Nanobody variants against an ApaG domain-containing protein

The target is an ApaG domain-containing protein from Verrucomicrobiota, with the sequence: MQSSPSEELSGLVVRLDDLRYQYGGPNVPPETPHVFIYFLTIENKSDRAVKLLGRKWIIQNVNGETQVVEGDKIVGEEPALQPGERFSYNSFHIGSCDAQAWGSFHGRDEFGDKIHCLIPRFELNIPNNK

The starting nanobody, numbered sequentially and not by an antibody scheme, is: QVQLVESGGALVQPGGSLRLSCAASGRISSIGLMRWYRQAPGKEREWVAYIIIHGGKILYEDSVKGRFTISRDDARNTVYLQMNSLKPEDTAVYYCAAMVLTGYGIDFYWGQGTQVTVSS

Co-folded model of the target and the binder:
Amino acid sequence: MQSSPSEELSGLVVRLDDLRYQYGGPNVPPETPHVFIYFLTIENKSDRAVKLLGRKWIIQNVNGETQVVEGDKIVGEEPALQPGERFSYNSFHIGSCDAQAWGSFHGRDEFGDKIHCLIPRFELNIPNNK
Amino acid sequence: QVQLVESGGALVQPGGSLRLSCAASGRISSIGLMRWYRQAPGKEREWVAYIIIHGGKILYEDSVKGRFTISRDDARNTVYLQMNSLKPEDTAVYYCAAMVLTGYGIDFYWGQGTQVTVSS
């Protein structure tokens, strides 16, 4: 039996709740001195229970460089969301310049089918960087 | 709160090896990044290596690449710095530090340091 491809699950939604900036100074490598702290909520407005197993992030710098970061778990967890439940967390990106971020979370529904939801594109802008 | 305790600093001869440990305690599930710094006598602190806990990305300062290796033991909440091919210019106090994700953003914590001396 072949696995089916992942389907975007209608009603499994991601929102950016807040985005904060800190200059990292000596706390981060000098080539990537900017710390962006992002706050996300994943809400299951679908009619299915889901379990989220991992993420894929795409970061595109203004200089044209693109990073793809994939991994298991979301901040060390595999959230299980019944219809109407939500999972909120914060994490960070360290960078060298202005960028855009987007991606997806993936997992399985209660029937074992592969599902995902999209992370909406957002800007990672260094304050006063004009 | 997060508490960090470094250990393993010693006097070694040039070309020798040493392994530093940084044990973390407290609200350790909120640690996003752990790192090593060093400060030599009369010099400013400089970064050495760090590891992003979720995602596993590891970065090294150029002068230690190929000689130093950062690793972690999740079961012990400990980060290690394996230092090989030590040189006199590696003599410094080595500090462990953590970047902690809070509900409000980030905070930073340091240990008190462990002395490494490379001398013939």

All structures and effects described here are computed, not measured by experiment.

Step 1. The L33E variant is predicted to bind far more weakly than the starting design. Leu33, in the binder's CDR1, rests against target Phe92, whereas the glutamate variant cannot be placed reliably on the target. Burying a charge beside an aromatic ring is probably costly. The starting design remains the current lead.

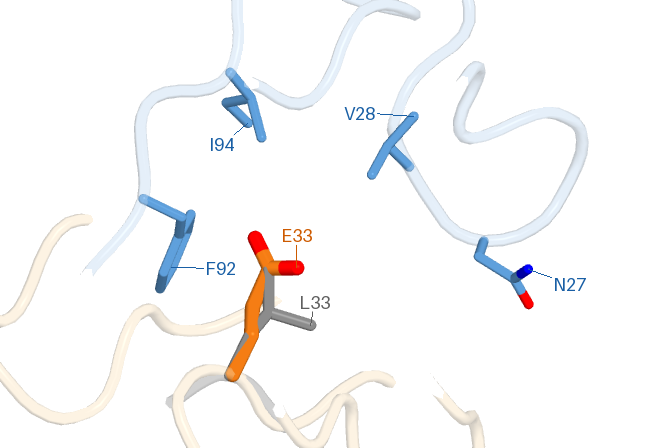
L33E is overlaid on the earlier pose near target Asn27, Val28, Phe92 and Ile94, with the old side chain gray, the new one orange and target residues blue. These views use one predicted model apiece and draw its polar contacts as dashes; the text counts only contacts that most of the models share.

Step 2. The computed outcome of I28V with G103R is a large loss of engagement, and neither mutation is kept. Binder Ile28 in CDR1 has no consistent partner, and Gly103 in CDR3 only grazes target Phe39. The variant has no dependable binding geometry. Arginine may not fit where glycine sits, although the two mutations cannot be judged separately.

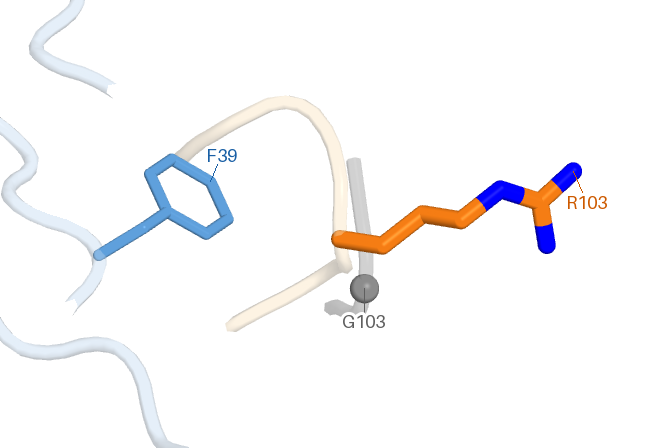
G103R is overlaid on the earlier pose beside target Phe39.

Step 3. As modelled, G55D renders the binder stickier toward the target, and this variant becomes the current lead. Gly55 in CDR2 only brushes target Arg55, while Asp55 lies against target Val69. Binder His54 moves from target Val75 to Phe92, which binder Leu33 no longer contacts. The added packing and this rearrangement may explain the gain; the acid might also suit the nearby arginine, but no salt bridge appears.

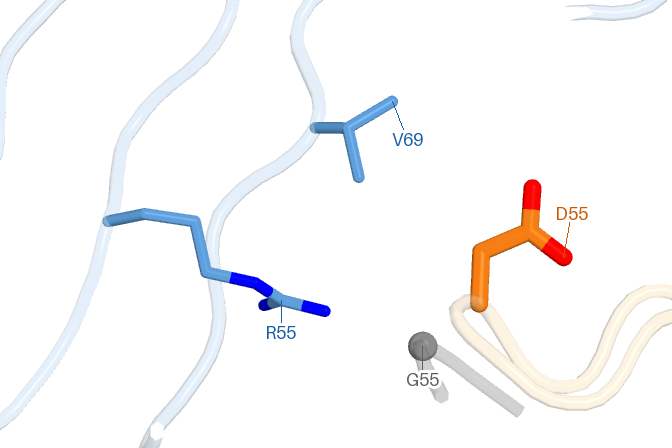
G55D is shown with target Arg55 and Val69.

Step 4. The predicted interface for I52L with F108G is worse than that of the current lead, so both are dropped. In CDR2, Ile52 touches target Phe92 and Ile94, but leucine retains only Ile94. In CDR3, Phe108 rests on target Asn27, which glycine scarcely reaches. Binder Trp47, His54 and Leu59 also lose contacts, while Leu33, Ala98 and Ile106 gain others. Lost packing seems to outweigh these additions, and either mutation could be responsible.

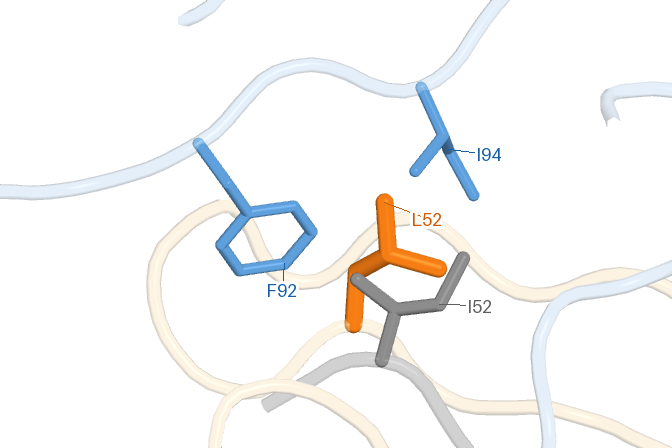
I52L is shown with target Phe92 and Ile94.

Step 5. The variant carrying H54F and F108E is expected to bind far more weakly than the current lead and is set aside. His54 in CDR2 hydrogen-bonds through its backbone to target Arg55 and leans on target Phe92, while binder Phe108 covers target Asn27. No convincing complex emerges for the variant. Lost polarity at position 54, a charge replacing the ring at 108, or both could be the cause.

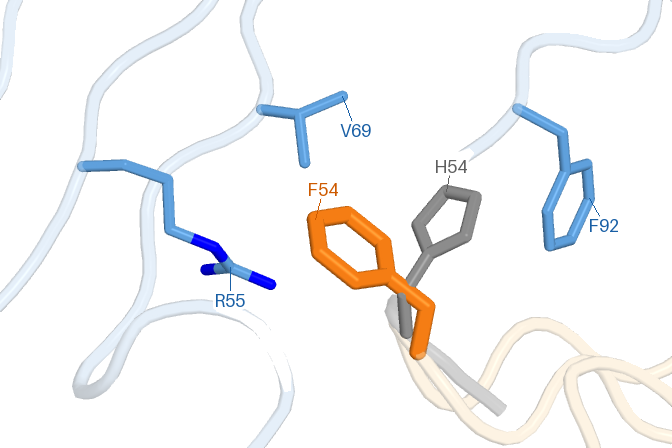
H54F is overlaid on the earlier pose near target Arg55, Val69 and Phe92.

Step 6. The predicted outcome of Y104W is a large loss of engagement, so tyrosine stays. Tyr104 in CDR3 uses its backbone to hydrogen-bond with target Arg20. Tryptophan lies against that arginine but lacks the bond, suggesting that the larger ring displaces the loop's main chain.

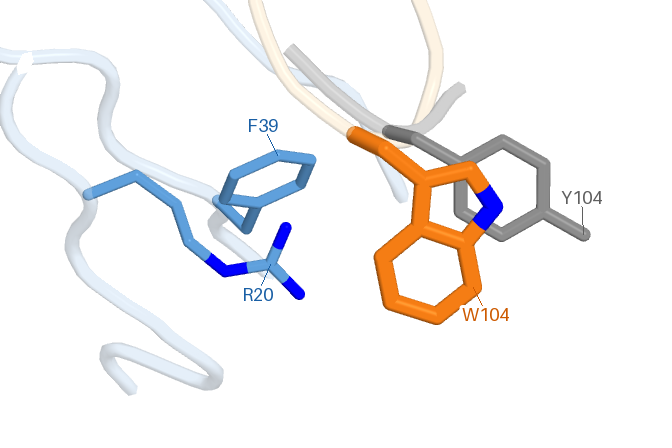
Y104W is shown with target Arg20 and Phe39.

Step 7. Together, R35K and Y50A render the modelled binder less sticky, and neither is carried forward. Arg35 in CDR1 packs against and hydrogen-bonds to target Asn27; lysine keeps the packing and bonds to the backbone of target Pro26 and Asn27. In CDR2, Tyr50 rests on target Pro29, which alanine hardly touches. Losing the ring against proline is a plausible cause, but a cost from lysine cannot be excluded.

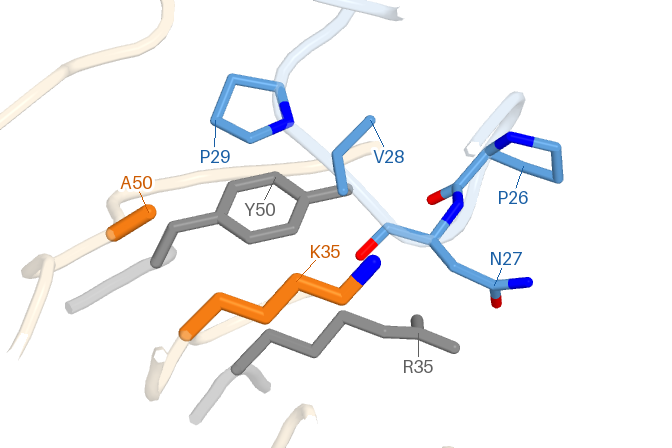
R35K and Y50A are shown with target Pro26, Asn27, Val28 and Pro29.

Step 8. The computed interface for G32Y is far worse than that of the current lead, and glycine is retained. Gly32 in CDR1 makes only glancing contact with target Phe92, and with tyrosine the binder's placement becomes uncertain. There may be no room for a ring, or the loop may need glycine's backbone freedom.

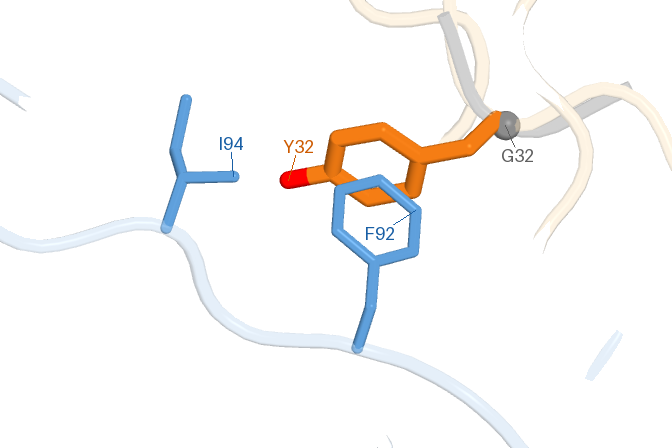
G32Y is overlaid on the earlier pose near target Phe92 and Ile94.

Step 9. The Y104E variant is predicted to bind far more weakly than the current lead and is discarded. Binder Tyr104 has its backbone bond to target Arg20, while the glutamate variant yields no trustworthy arrangement, despite offering arginine an opposite charge. Since tryptophan also fares badly, tyrosine's particular shape may help position this part of CDR3.

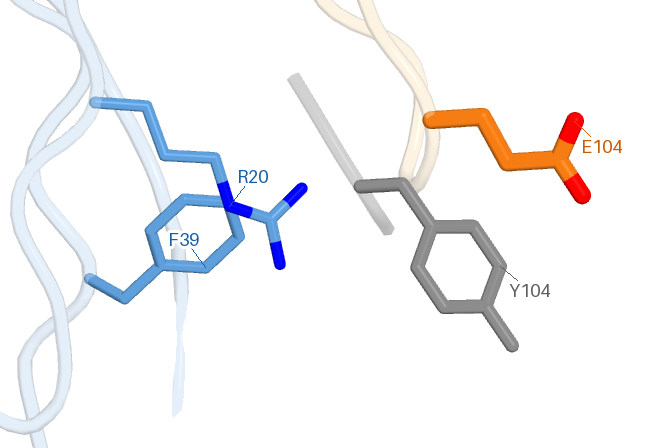
Y104E is shown with target Arg20 and Phe39.

Step 10. The computed outcome of S30R with H54N is improved engagement, and both join G55D in the current lead. Ser30 in CDR1 has no stable contact, whereas arginine hydrogen-bonds to the backbone and side chain of target Asn90. In CDR2, Asn54 preserves histidine's contacts with target Arg55 and Phe92 and adds a bond to the Phe92 backbone. Binder Leu33 also meets target Val28. The new hydrogen bonds probably help, although each mutation's share is unknown.

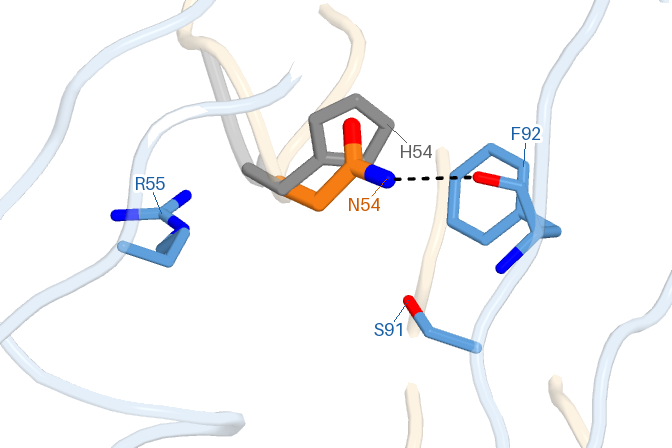
H54N is shown with target Arg55, Ser91 and Phe92.

Step 11. N54L is predicted to render the binder far less sticky, so asparagine is kept. Leucine loses the hydrogen bonds to target Arg55 and Phe92 and merely skims target Val69 and Phe92. Over in CDR3, Tyr104 exchanges its backbone bond to target Arg20 for packing against Arg20 and Phe39. Leucine is similar in shape to asparagine, which suggests that the polar amide is what matters.

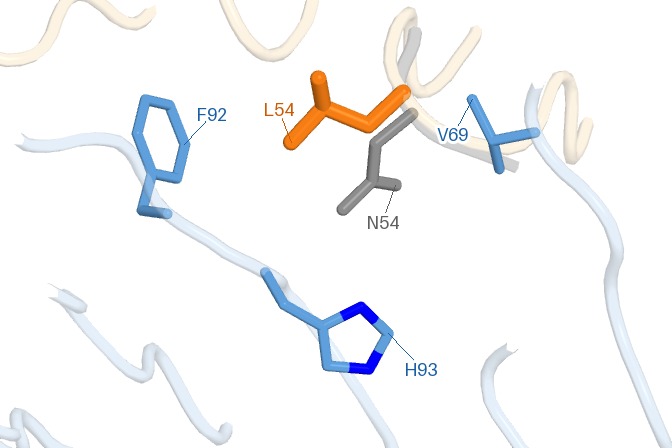
N54L is shown near target Val69, Phe92 and His93, with the old binder overlaid on the new pose.

Step 12. The predicted interface for L33S is far worse than that of the current lead, which stands. Leu33 in CDR1 now contacts target Val28, and the serine variant finds no well-defined position on the target. Both a small polar residue and the earlier glutamate do poorly, pointing to a need for hydrophobic bulk.

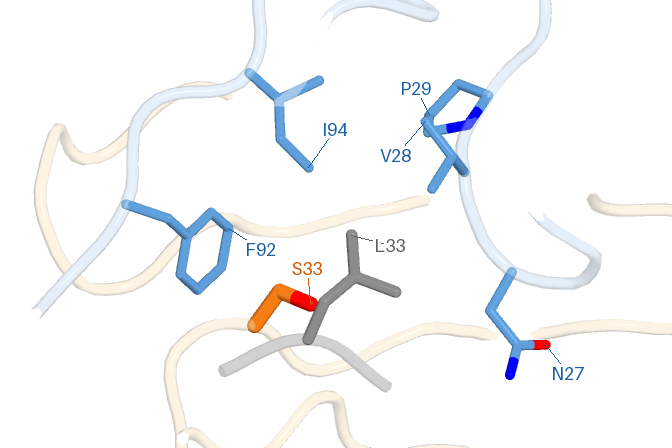
L33S is shown with target Asn27, Val28, Pro29, Phe92 and Ile94.

Step 13. The M99L variant is expected to bind more weakly than the current lead and is not retained. Met99 in CDR3 spans target Val35 and Phe92, whereas leucine only grazes target Val28. Binder Leu33 and Leu101 also lose their respective contacts with target Val28 and Asn90. Methionine's longer, unbranched chain apparently reaches a surface that leucine cannot.

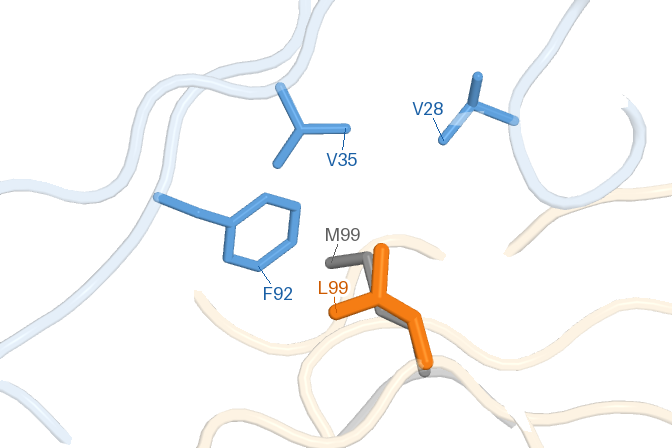
M99L is shown with target Val28, Val35 and Phe92.

Step 14. The modelled outcome of L101Y is a large loss of engagement, so leucine stays. Leu101 in CDR3 lies along the target strand formed by Asn90, Ser91 and Phe92. The tyrosine variant has no reliable pose, perhaps because its long, rigid ring crowds a space suited to leucine.

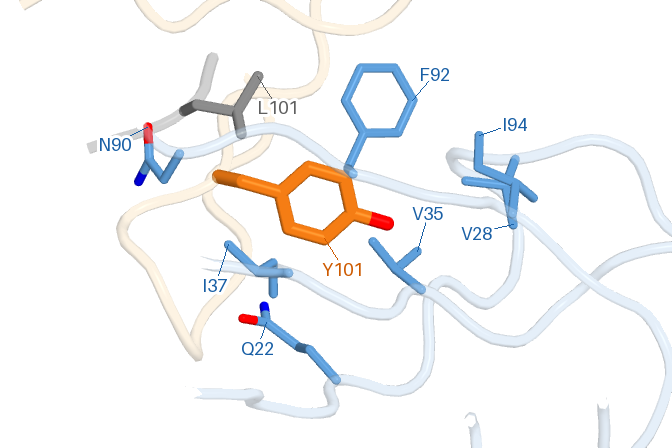
L101Y is overlaid on the earlier pose among target residues including Val35, Ile37, Asn90 and Phe92.

Step 15. As computed, Y50F renders the binder stickier, and it enters the current lead. By this stage Tyr50 in CDR2 packs along target Asn27, Val28 and Pro29 and hydrogen-bonds to the backbone of target Pro26 and Val28. Phenylalanine keeps the packing and gives up the bonds, so the contacts alone do not explain the gain. Possibly those bonds do not repay the cost of stripping water from the hydroxyl.

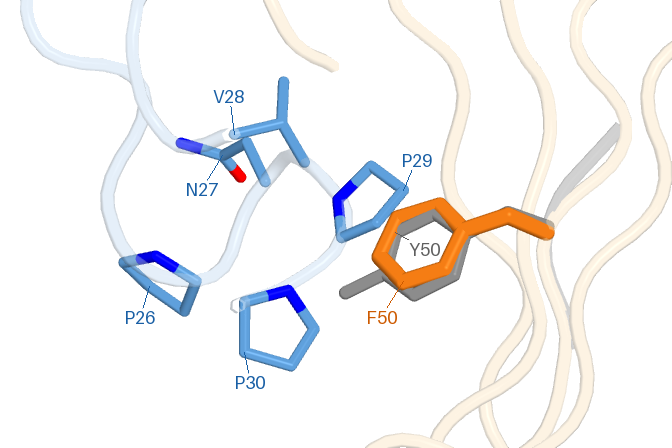
Y50F is shown with the target loop from Pro26 to Pro30.

Step 16. The predicted interface for F50I is far worse than that of the current lead, and phenylalanine is retained. Isoleucine still touches target Pro29 but loses Asn27 and Val28, and binder Ile52 parts from target Ile94. A broad aromatic face seems to cover this loop better than a branched aliphatic chain, a reading compatible with the earlier variant containing Y50A.

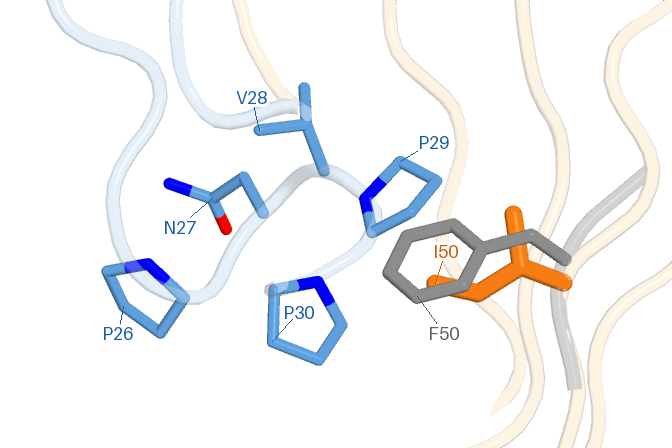
F50I is shown with the target loop from Pro26 to Pro30.

Step 17. The I106V variant is predicted to bind more strongly than the current lead and replaces it. Ile106 in CDR3 rests against target Gln22 and Ile37. Valine keeps the Ile37 contact, adds target Val35 and hydrogen-bonds through its backbone to Gln22. Binder Met99 also picks up target Val35, a contact seen in some earlier models. The shorter side chain may let CDR3 settle closer to the target's strands.

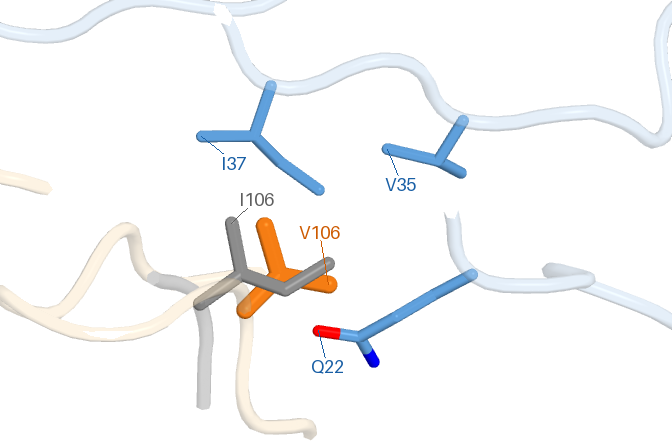
I106V is shown with target Gln22, Val35 and Ile37.

The best design overall carries S30R, Y50F, H54N, G55D and I106V. Its interface is modelled with confidence, and its predicted binding is far better than that of the starting design. Its sequence is: QVQLVESGGALVQPGGSLRLSCAASGRISRIGLMRWYRQAPGKEREWVAFIIINDGKILYEDSVKGRFTISRDDARNTVYLQMNSLKPEDTAVYYCAAMVLTGYGVDFYWGQGTQVTVSS

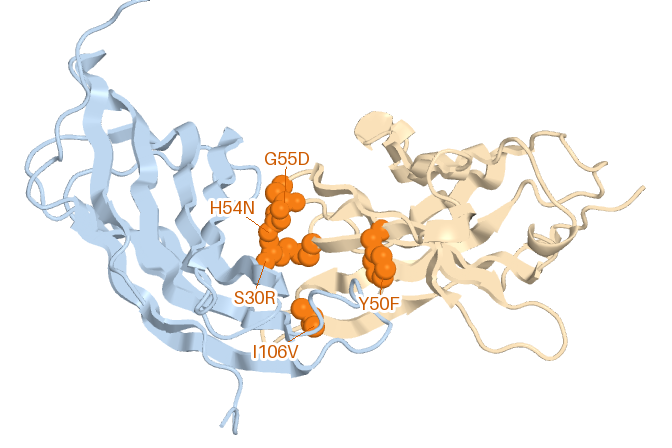
The whole final complex is shown with the target pale blue, the binder pale orange and the side chains that differ from the start as orange spheres.

The predictions favor a binder that covers two neighboring surfaces. On the target loop from Pro26 to Pro30, they favor an aromatic ring at binder position 50, preferably phenylalanine, and a hydrophobic residue such as leucine at 33. Binder Trp47, Leu59 and Phe108 add packing there and Arg35 adds hydrogen bonds, though none of these is tested alone. On the target strands bearing Val35, Ile37, Phe92 and Ile94, they favor closely fitted nonpolar side chains: flexible methionine at binder position 99, leucine at 101 and compact valine at 106, accompanied by Ile52.

Around this packing, the favored design places a small polar amide at 54, aspartate at 55 and arginine at 30, the last supported only jointly with Asn54. The backbones of binder Thr102, Tyr104 and Val106 bond to target Asn90, Arg20 and Gln22 respectively, so CDR3 side chains that preserve the loop's path appear preferable.

The predictions disfavor polar or charged residues at binder position 33, isoleucine at 50, leucine at 54 or 99, bulky tyrosine at 32 or 101, and tryptophan or glutamate at 104. Replacing binder Gly103 or Phe108 also looks unpromising, although that evidence comes only from paired mutations.